Side-chain changes at the interface of a nanobody with kinesin light chain

The surface covered by the nanobody lay across the helices of kinesin light chain from Rotaria, where tyrosines and isoleucines were interspersed with asparagines and charged residues. However plausible they seem, all structures and binding effects described here were computed rather than measured.

Target sequence: MDDYSKALEFYEKTHKIYEKALPPNHPDLAIPYNNIAAVHYKMNNYSKALEFYEKSHQIFEKALPTNHPDLATSYNNIASVYNDMGDYSKALEFYEKDLEITKNVLPPNHPDLAISYNNIGLLYDDMGDYSKALKFHETALAIRKESLPPEHPAIKRSIDNIASVKQKM

Starting nanobody: QVQLAETGGGLVQPGGARTLSCAASESISRFNILGWYRQAPGKPRELVAEILFFGITNYGDSLKGRFTISRDNAANTVNLQMNNLAPEDTALYYCNAQWWRLKSFADYWGQGTQVTVSS

Folding the sequences together gives this model.
Amino acid sequence: MDDYSKALEFYEKTHKIYEKALPPNHPDLAIPYNNIAAVHYKMNNYSKALEFYEKSHQIFEKALPTNHPDLATSYNNIASVYNDMGDYSKALEFYEKDLEITKNVLPPNHPDLAISYNNIGLLYDDMGDYSKALKFHETALAIRKESLPPEHPAIKRSIDNIASVKQKM
Amino acid sequence: QVQLAETGGGLVQPGGARTLSCAASESISRFNILGWYRQAPGKPRELVAEILFFGITNYGDSLKGRFTISRDNAANTVNLQMNNLAPEDTALYYCNAQWWRLKSFADYWGQGTQVTVSS
């Protein structure tokens, strides 16, 4: 949208002022970079989105323990960009780093754990590995059912993903 | 764990005003987009207003000018000011967030707060 392009110009100018106000590699700088990246991602500017997601990730890596949930989210975002660019090898590499953290650190019914499984399922679907896609989507659905009512949008999404994959098998 | 909680609903006279507030369990700076949606009985959920991280706003058709979305970073809330309410505005109003984890949009909704405009 034109609104995204205008907002991005304003945000990038404002962010330069923000960078002068904080020490280098301050963790609060990672969030603005993530937000710039998300706008580029919505505009399908994948190379720019990846550039800013990587800037955000490097700050988080320096500031956080290796098992921190914010690192998992950062890995998920890099992987999602690679997936939509069609670089499935890189996407899988980063989604596996995401899942390693969420699986081992978060409660078993946590929404971010379900999202980690769901997104690997989407990747395998894009790669044409429908057997693995189905397995990951069924795991995401099981997690979501532990804490969400049957009509919740996340459960509906999992059911739709499973049906779509089954139709291709 | 991200949780969203709406407040401010209730019964309002036609032409009246009301402010809805959505409190988040995480910093609102960690959402790419925060928004208000509504659902009248028997109708699909529809966008009311949304706000990007740094304040750019979008509104559902014909709602701009009557409804204003804003962020309150100090209170960690997203607010919806609704003016000149009419019976057509009667609905369950939901807070929704696009959490900074991509491909997660459907996962983060509040339970909703009812706004009822008397006829």

Residues were numbered sequentially along each chain, without an antibody numbering scheme. Every change was made in the nanobody, and each candidate was compared with its parent, the best design up to that point.

The first candidate had valine in place of Arg101, a CDR3 residue that formed salt bridges with target Asp98 and Asp112 and hydrogen bonds with Thr73 and Ser116. Its predicted association was strongly disfavoured relative to the parent. No reliable binding mode emerged, probably because a short, neutral side chain could not pair with the aspartates.

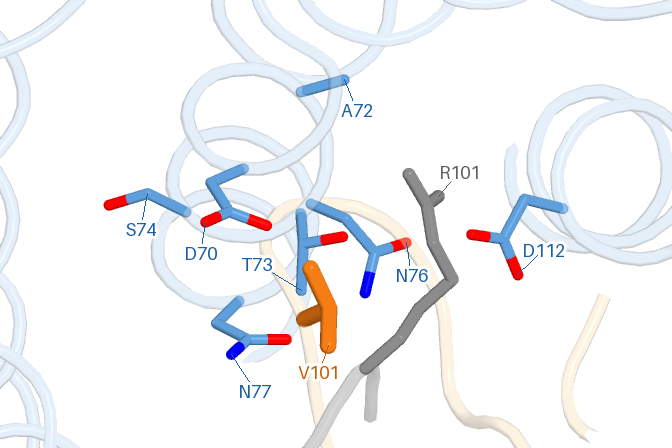
Valine (new, orange) in place of Arg101 (old, gray), overlaid on the parent's pose near target Thr73 and Asp112 (blue). Only one of the repeated predictions is pictured each time, with dashes for its possible hydrogen bonds; the text goes by what most predictions agree on, which may be fewer bonds.

The next combined asparagine in place of Ser29, glycine in place of Arg30, valine in place of Ile33 and arginine in place of Ser104. Arg30 had paired with target Asp70 and Ser104 had rested on target Ile115, while the others made only glancing contact. Predicted affinity decreased sharply. The complex could not be modelled with confidence, and no single change could be blamed.

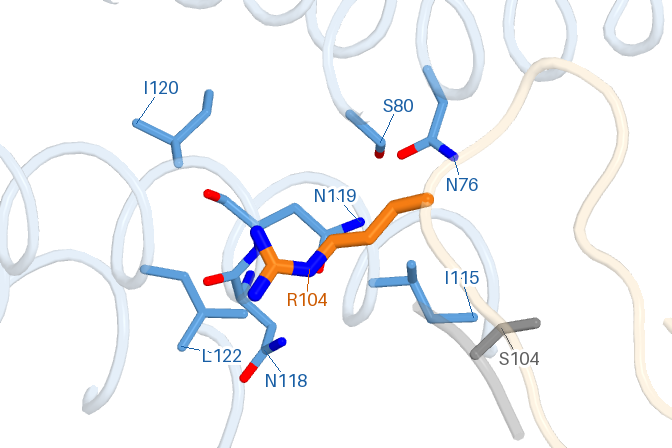
Arginine in place of Ser104, overlaid on the parent's pose near target Ile115 and Asn119.

Another candidate had glutamate in place of Ser29, isoleucine in place of both Leu52 and Leu102, and valine in place of Phe105. Only Leu102 had been well engaged, against target Tyr41, Tyr53, Asn77 and Ser80. Under these changes, interaction was predicted to be favoured, and all four were carried forward. Glu29 hydrogen-bonded to target Tyr18 and made a backbone bond with Asn35, Ile102 kept the leucine's contacts, and Phe53 and Ile56 in CDR2 reached target Tyr4. The added contacts may have helped, though no change was isolated.

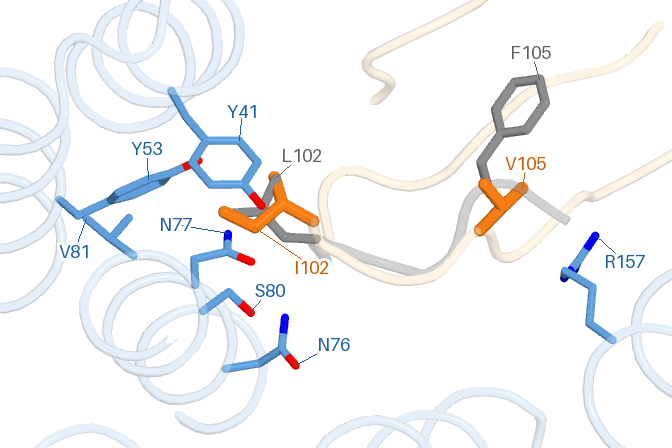
Isoleucine in place of Leu102 and valine in place of Phe105, with target Tyr41, Tyr53 and Arg157.

Arginine in place of Ser104 was then tried alone. The serine had touched target Ile115 and hydrogen-bonded to Asn118 and Asn119. The change appeared to leave predicted affinity far lower. No dependable pose was found, suggesting too little room for a long side chain.

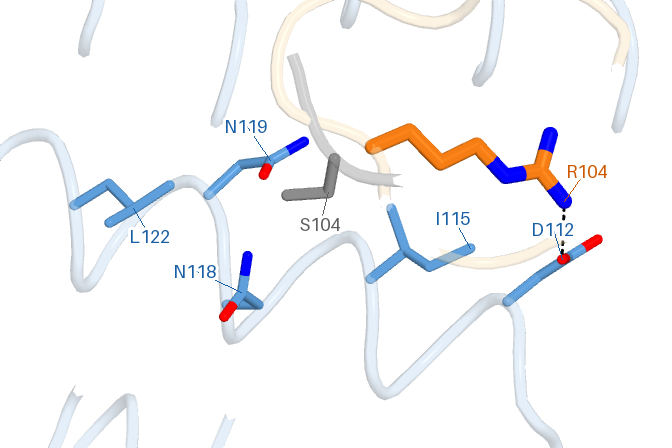
Arginine in place of Ser104, with target Ile115, Asn118 and Asn119.

Within CDR3, one candidate carried phenylalanine in place of both Trp100 and Ile102, proline in place of Arg101 and alanine in place of Val105. Trp100 had lain against target Ile31, Asn34, Phe60 and Thr73, beside the salt-bridging Arg101. In short, the prediction was much worse. The nanobody shifted, Phe100 retained only target Thr73, and Pro101 formed no salt bridges, so the loop had probably lost its anchorage.

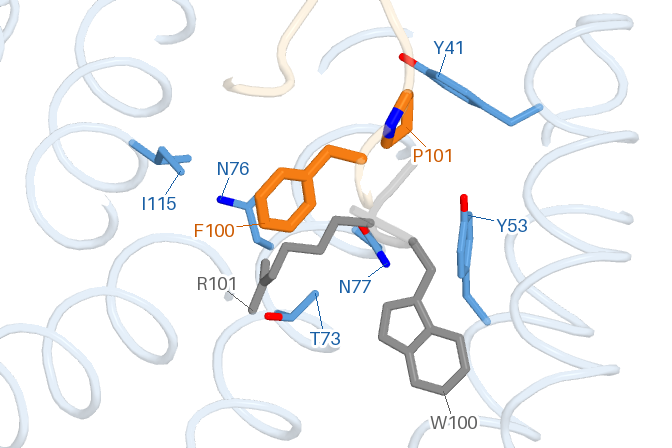
Proline in place of Arg101 and phenylalanine in place of Trp100, with the parent overlaid on the new pose near target Tyr41, Thr73 and Asn77.

Leucine in place of both Phe53 and Ile56 came with phenylalanine in place of Ile102 and glutamate in place of Ser104. The three hydrophobic residues had all touched target tyrosines, and the serine had bonded to asparagines. For this binder, computed association was heavily disfavoured. Its placement was uncertain, leaving the cause unresolved.

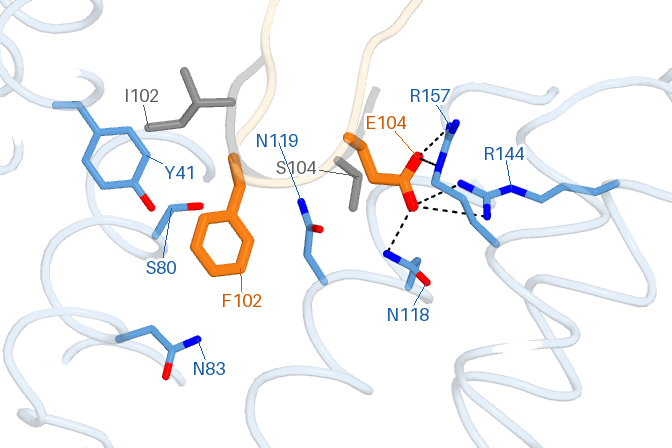
Phenylalanine in place of Ile102 and glutamate in place of Ser104, with target Tyr41, Asn118 and Asn119.

Tyrosine in place of Arg30 altered the CDR1 residue that lay on target Ile31 and paired with Asp70. Predicted affinity fell far below the parent's. No convincing complex resulted, plausibly because a neutral ring could not replace the salt bridge.

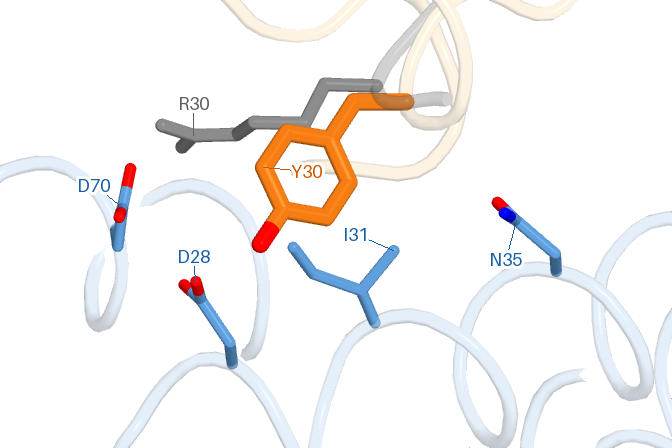
Tyrosine in place of Arg30, overlaid on the parent's pose near target Ile31 and Asp70.

The following candidate had valine in place of both Ile56 and Ile102, tyrosine in place of Arg101 and arginine in place of Ser104. The old residues' target partners included Tyr4, Tyr41, Asp112 and Asn118, respectively. Interaction was predicted to be strongly disfavoured. No pose could be trusted, consistent with the earlier single changes at positions 101 and 104.

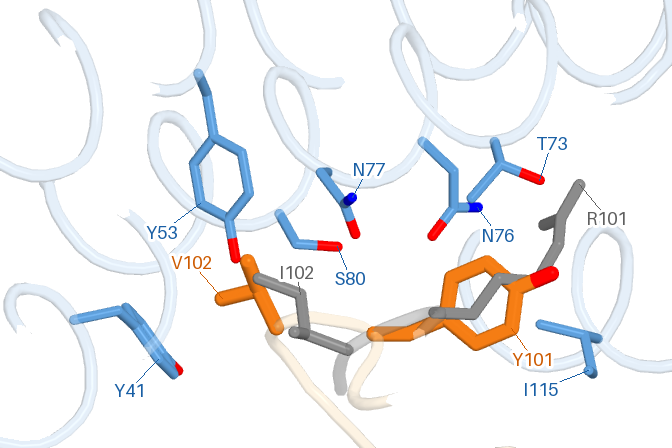
Tyrosine in place of Arg101 and valine in place of Ile102, with target Tyr41, Thr73 and Asn77.

Tyrosine in place of Val105 enlarged a CDR3 residue that only grazed target Ile115 and Arg157. This seemed to leave predicted affinity about where it was, and the parent was retained. Tyr105 made a backbone hydrogen bond with target Arg157, but its ring apparently added little.

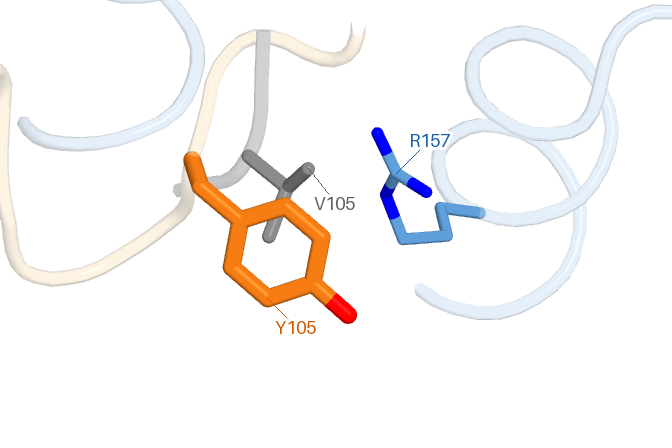
Tyrosine in place of Val105, with target Arg157.

Leucine in place of Glu29 changed the CDR1 residue bonded to target Tyr18 and Asn35. Put briefly, the computed result was far worse. Leucine rested against Tyr18 but made neither hydrogen bond, suggesting that nonpolar contact was a poor substitute here.

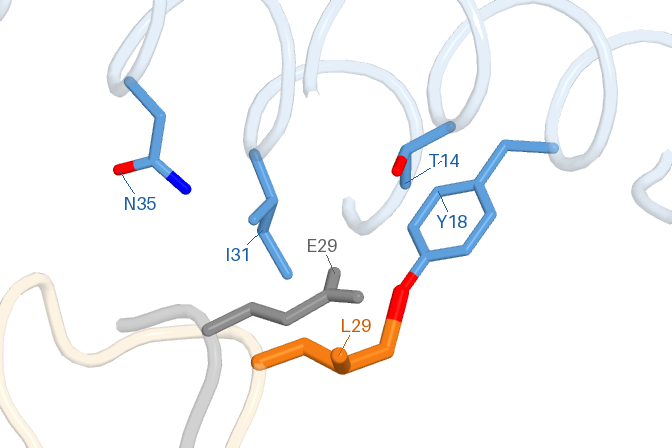
Leucine in place of Glu29, with target Tyr18 and Asn35.

Next came tyrosine in place of Phe53, aspartate in place of Ile56, glutamine in place of Ile102 and isoleucine in place of Val105. On the target, Phe53 had touched Ala38 and Val39, Ile56 had touched Asp3 and Tyr4, and Ile102 had met Tyr41 and Tyr53. Predicted association was greatly disfavoured relative to the parent. No reliable structure emerged, though polar groups at hydrophobic contacts, including an acid near target Asp3, offered a possible explanation.

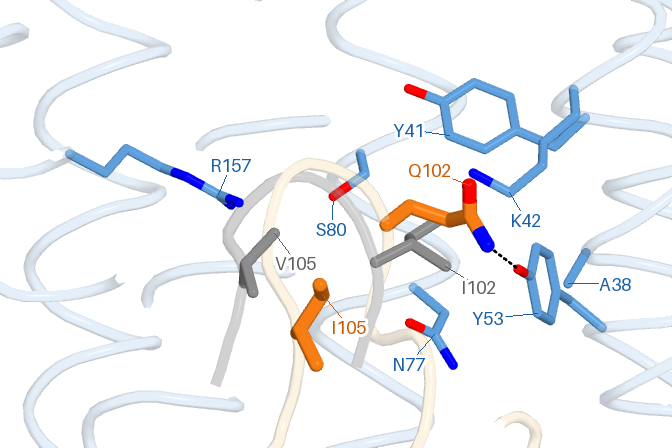
Glutamine in place of Ile102 and isoleucine in place of Val105, with target Tyr41, Tyr53 and Arg157.

Serine in place of Glu29 accompanied leucine in place of Ile102, aspartate in place of Ser104 and phenylalanine in place of Val105. Glu29 had bonded to target Tyr18 and Asn35, and Ser104 to target Asn118 and Asn119. Modelled affinity decreased steeply. Asp104 gained salt bridges with target Arg144 and Arg157, but these perhaps failed to repay the lost bonds at position 29 or the cost of burying a charge.

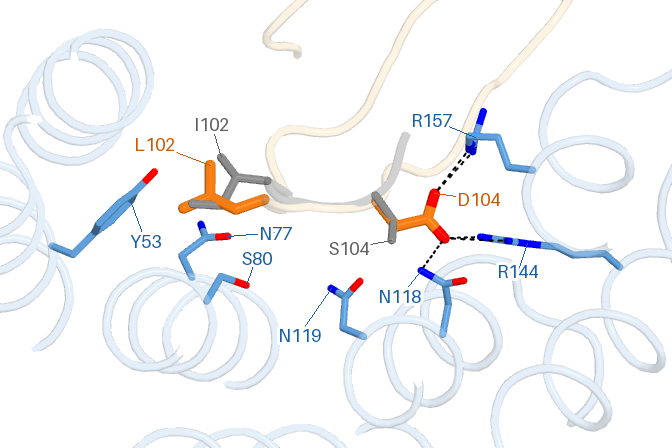
Leucine in place of Ile102 and aspartate in place of Ser104, with target Asn118, Arg144 and Arg157.

A further candidate had aspartate in place of Arg30, valine in place of Ile56, glycine in place of Arg101 and leucine in place of Ile102. Both arginines had paired with target aspartates, and both isoleucines had touched target tyrosines. Under these changes, interaction was expected to be strongly disfavoured. The binding mode was undetermined, probably reflecting the loss of both positive charges.

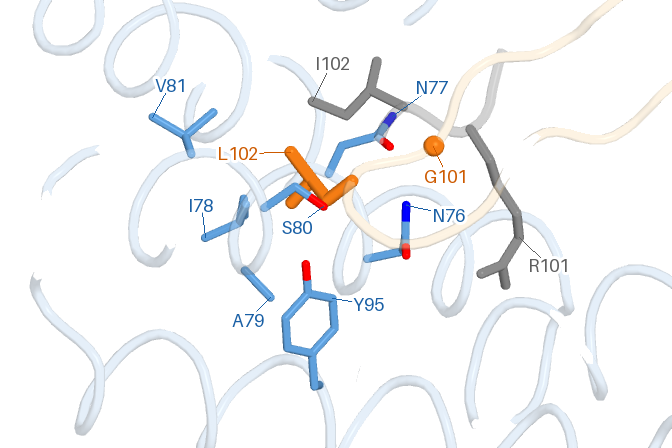
Leucine in place of Ile102 and glycine in place of Arg101, overlaid on the parent's pose near target Asn76, Asn77 and Ser80.

Lysine in place of Arg30 changed the partner of target Ile31 and Asp70. It appeared to leave predicted affinity higher, and this candidate became the parent. Lys30 kept the salt bridge without the Ile31 contact, while Arg101 regained a hydrogen bond to target Ser116. Charge thus seemed to matter more than packing here, although the contacts did not fully explain the gain.

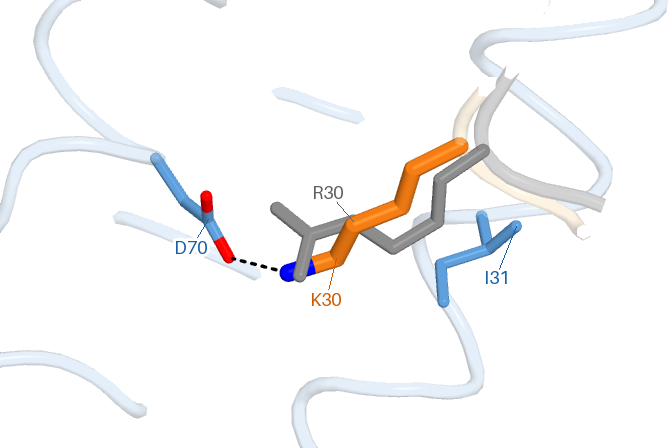
Lysine in place of Arg30, with target Ile31 and Asp70.

Leucine in place of each of Phe53, Phe54 and Ile102 was combined with isoleucine in place of Val105. The two CDR2 rings had covered target Tyr4, Phe10, Tyr11, Ala38, Val39 and Lys42. In sum, the prediction was much worse. Leu102 kept the isoleucine's contacts, but the CDR2 leucines no longer reached target Phe10, Ala38 or Lys42, and Arg101 lost its salt bridge with target Asp112. Either loss could have contributed.

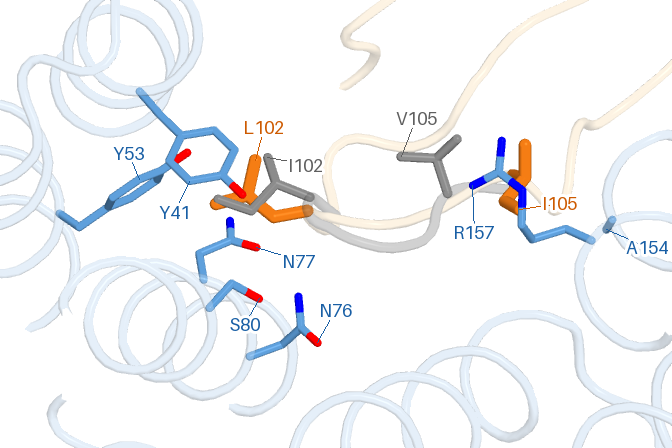
Leucine in place of Ile102 and isoleucine in place of Val105, with target Tyr41, Ala154 and Arg157.

Asparagine in place of Ser104 lengthened the residue bonded to target Asn118 and Asn119. For this binder, predicted association was disfavoured relative to the parent. Asn104 bonded only to Asn119, and the three preceding loop residues each lost a contact, as though the extra bulk had nudged CDR3.

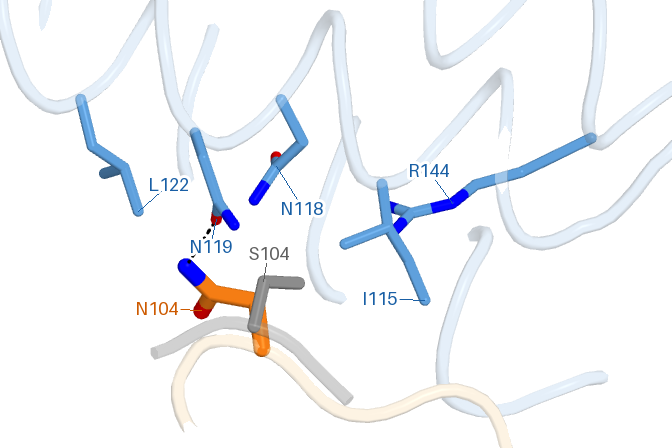
Asparagine in place of Ser104, with target Asn118 and Asn119.

Tyrosine in place of Lys103 altered a CDR3 residue that paired with target Asp84 and lay along Ser80, Asn119 and Leu122. Computed affinity dropped greatly. The tyrosine hydrogen-bonded to target Ser80, Asn83 and Asp84, but the salt bridge was gone and binder Trp99 and Trp100 lost contacts. Those losses probably outweighed the new bonds.

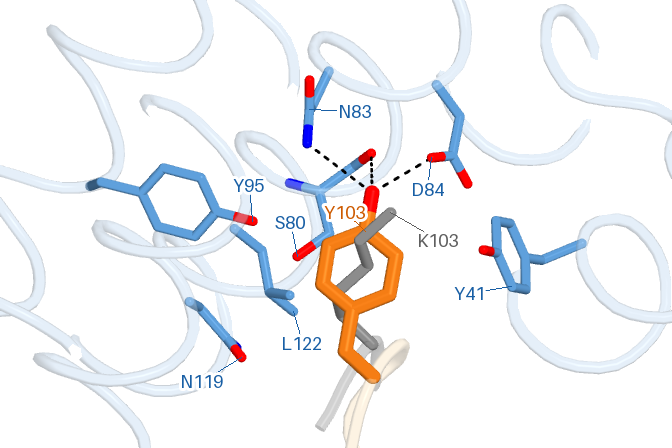
Tyrosine in place of Lys103, with target Ser80, Asn83 and Asp84.

Leucine in place of both Phe54 and Ile102 came with glycine in place of Arg101 and phenylalanine in place of Val105. Phe54 and Ile102 had touched target aromatic rings, and Arg101 had bridged target Asp98 and Asp112. Interaction was predicted to be heavily disfavoured. No credible pose emerged, with removal of the arginine a likely but unisolated cause.

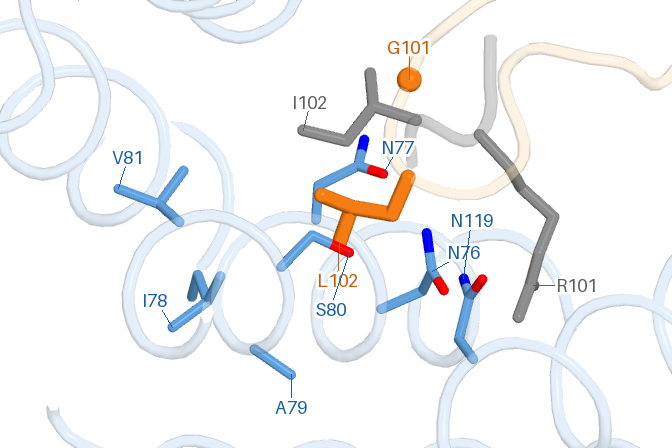
Leucine in place of Ile102 and glycine in place of Arg101, overlaid on the parent's pose near target Asn76, Asn77 and Asn119.

The best design overall carried Glu29, Lys30, Ile52, Ile102 and Val105. Its interface was modelled with confidence, and it was predicted to bind far better than the starting nanobody.

Final nanobody: QVQLAETGGGLVQPGGARTLSCAASESIEKFNILGWYRQAPGKPRELVAEIIFFGITNYGDSLKGRFTISRDNAANTVNLQMNNLAPEDTALYYCNAQWWRIKSVADYWGQGTQVTVSS

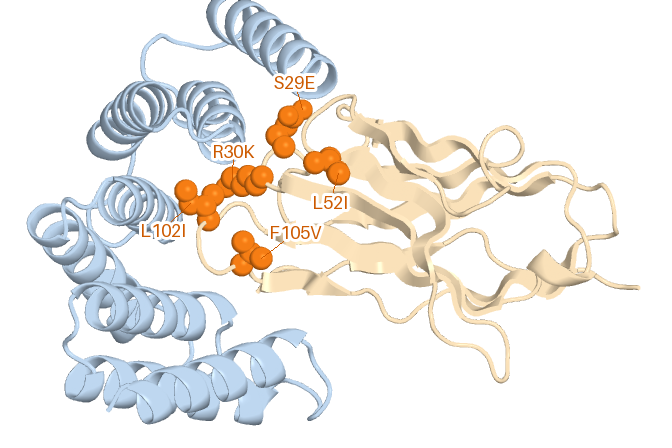
The final complex, with the target pale blue, the nanobody pale orange and the changed side chains as orange spheres.

Taken together, the predictions favoured a binder that met the target's aspartates with positive charges: lysine at 30 for Asp70, arginine at 101 for Asp98 and Asp112, and lysine at 103 for Asp84. They also favoured a small serine at 104 and glutamate at 29, although the latter retained only its backbone bond in the final model. Hydrophobic contact came from binder Phe53, Phe54, Ile56, Trp100 and an aliphatic residue at 102, preferences inferred only from combined changes, while position 105 tolerated either valine or tyrosine. The predictions weighed against removing the positive charges, enlarging residue 104, placing leucine at 29 or shrinking the aromatic side chains, even where the replacement made new contacts of its own.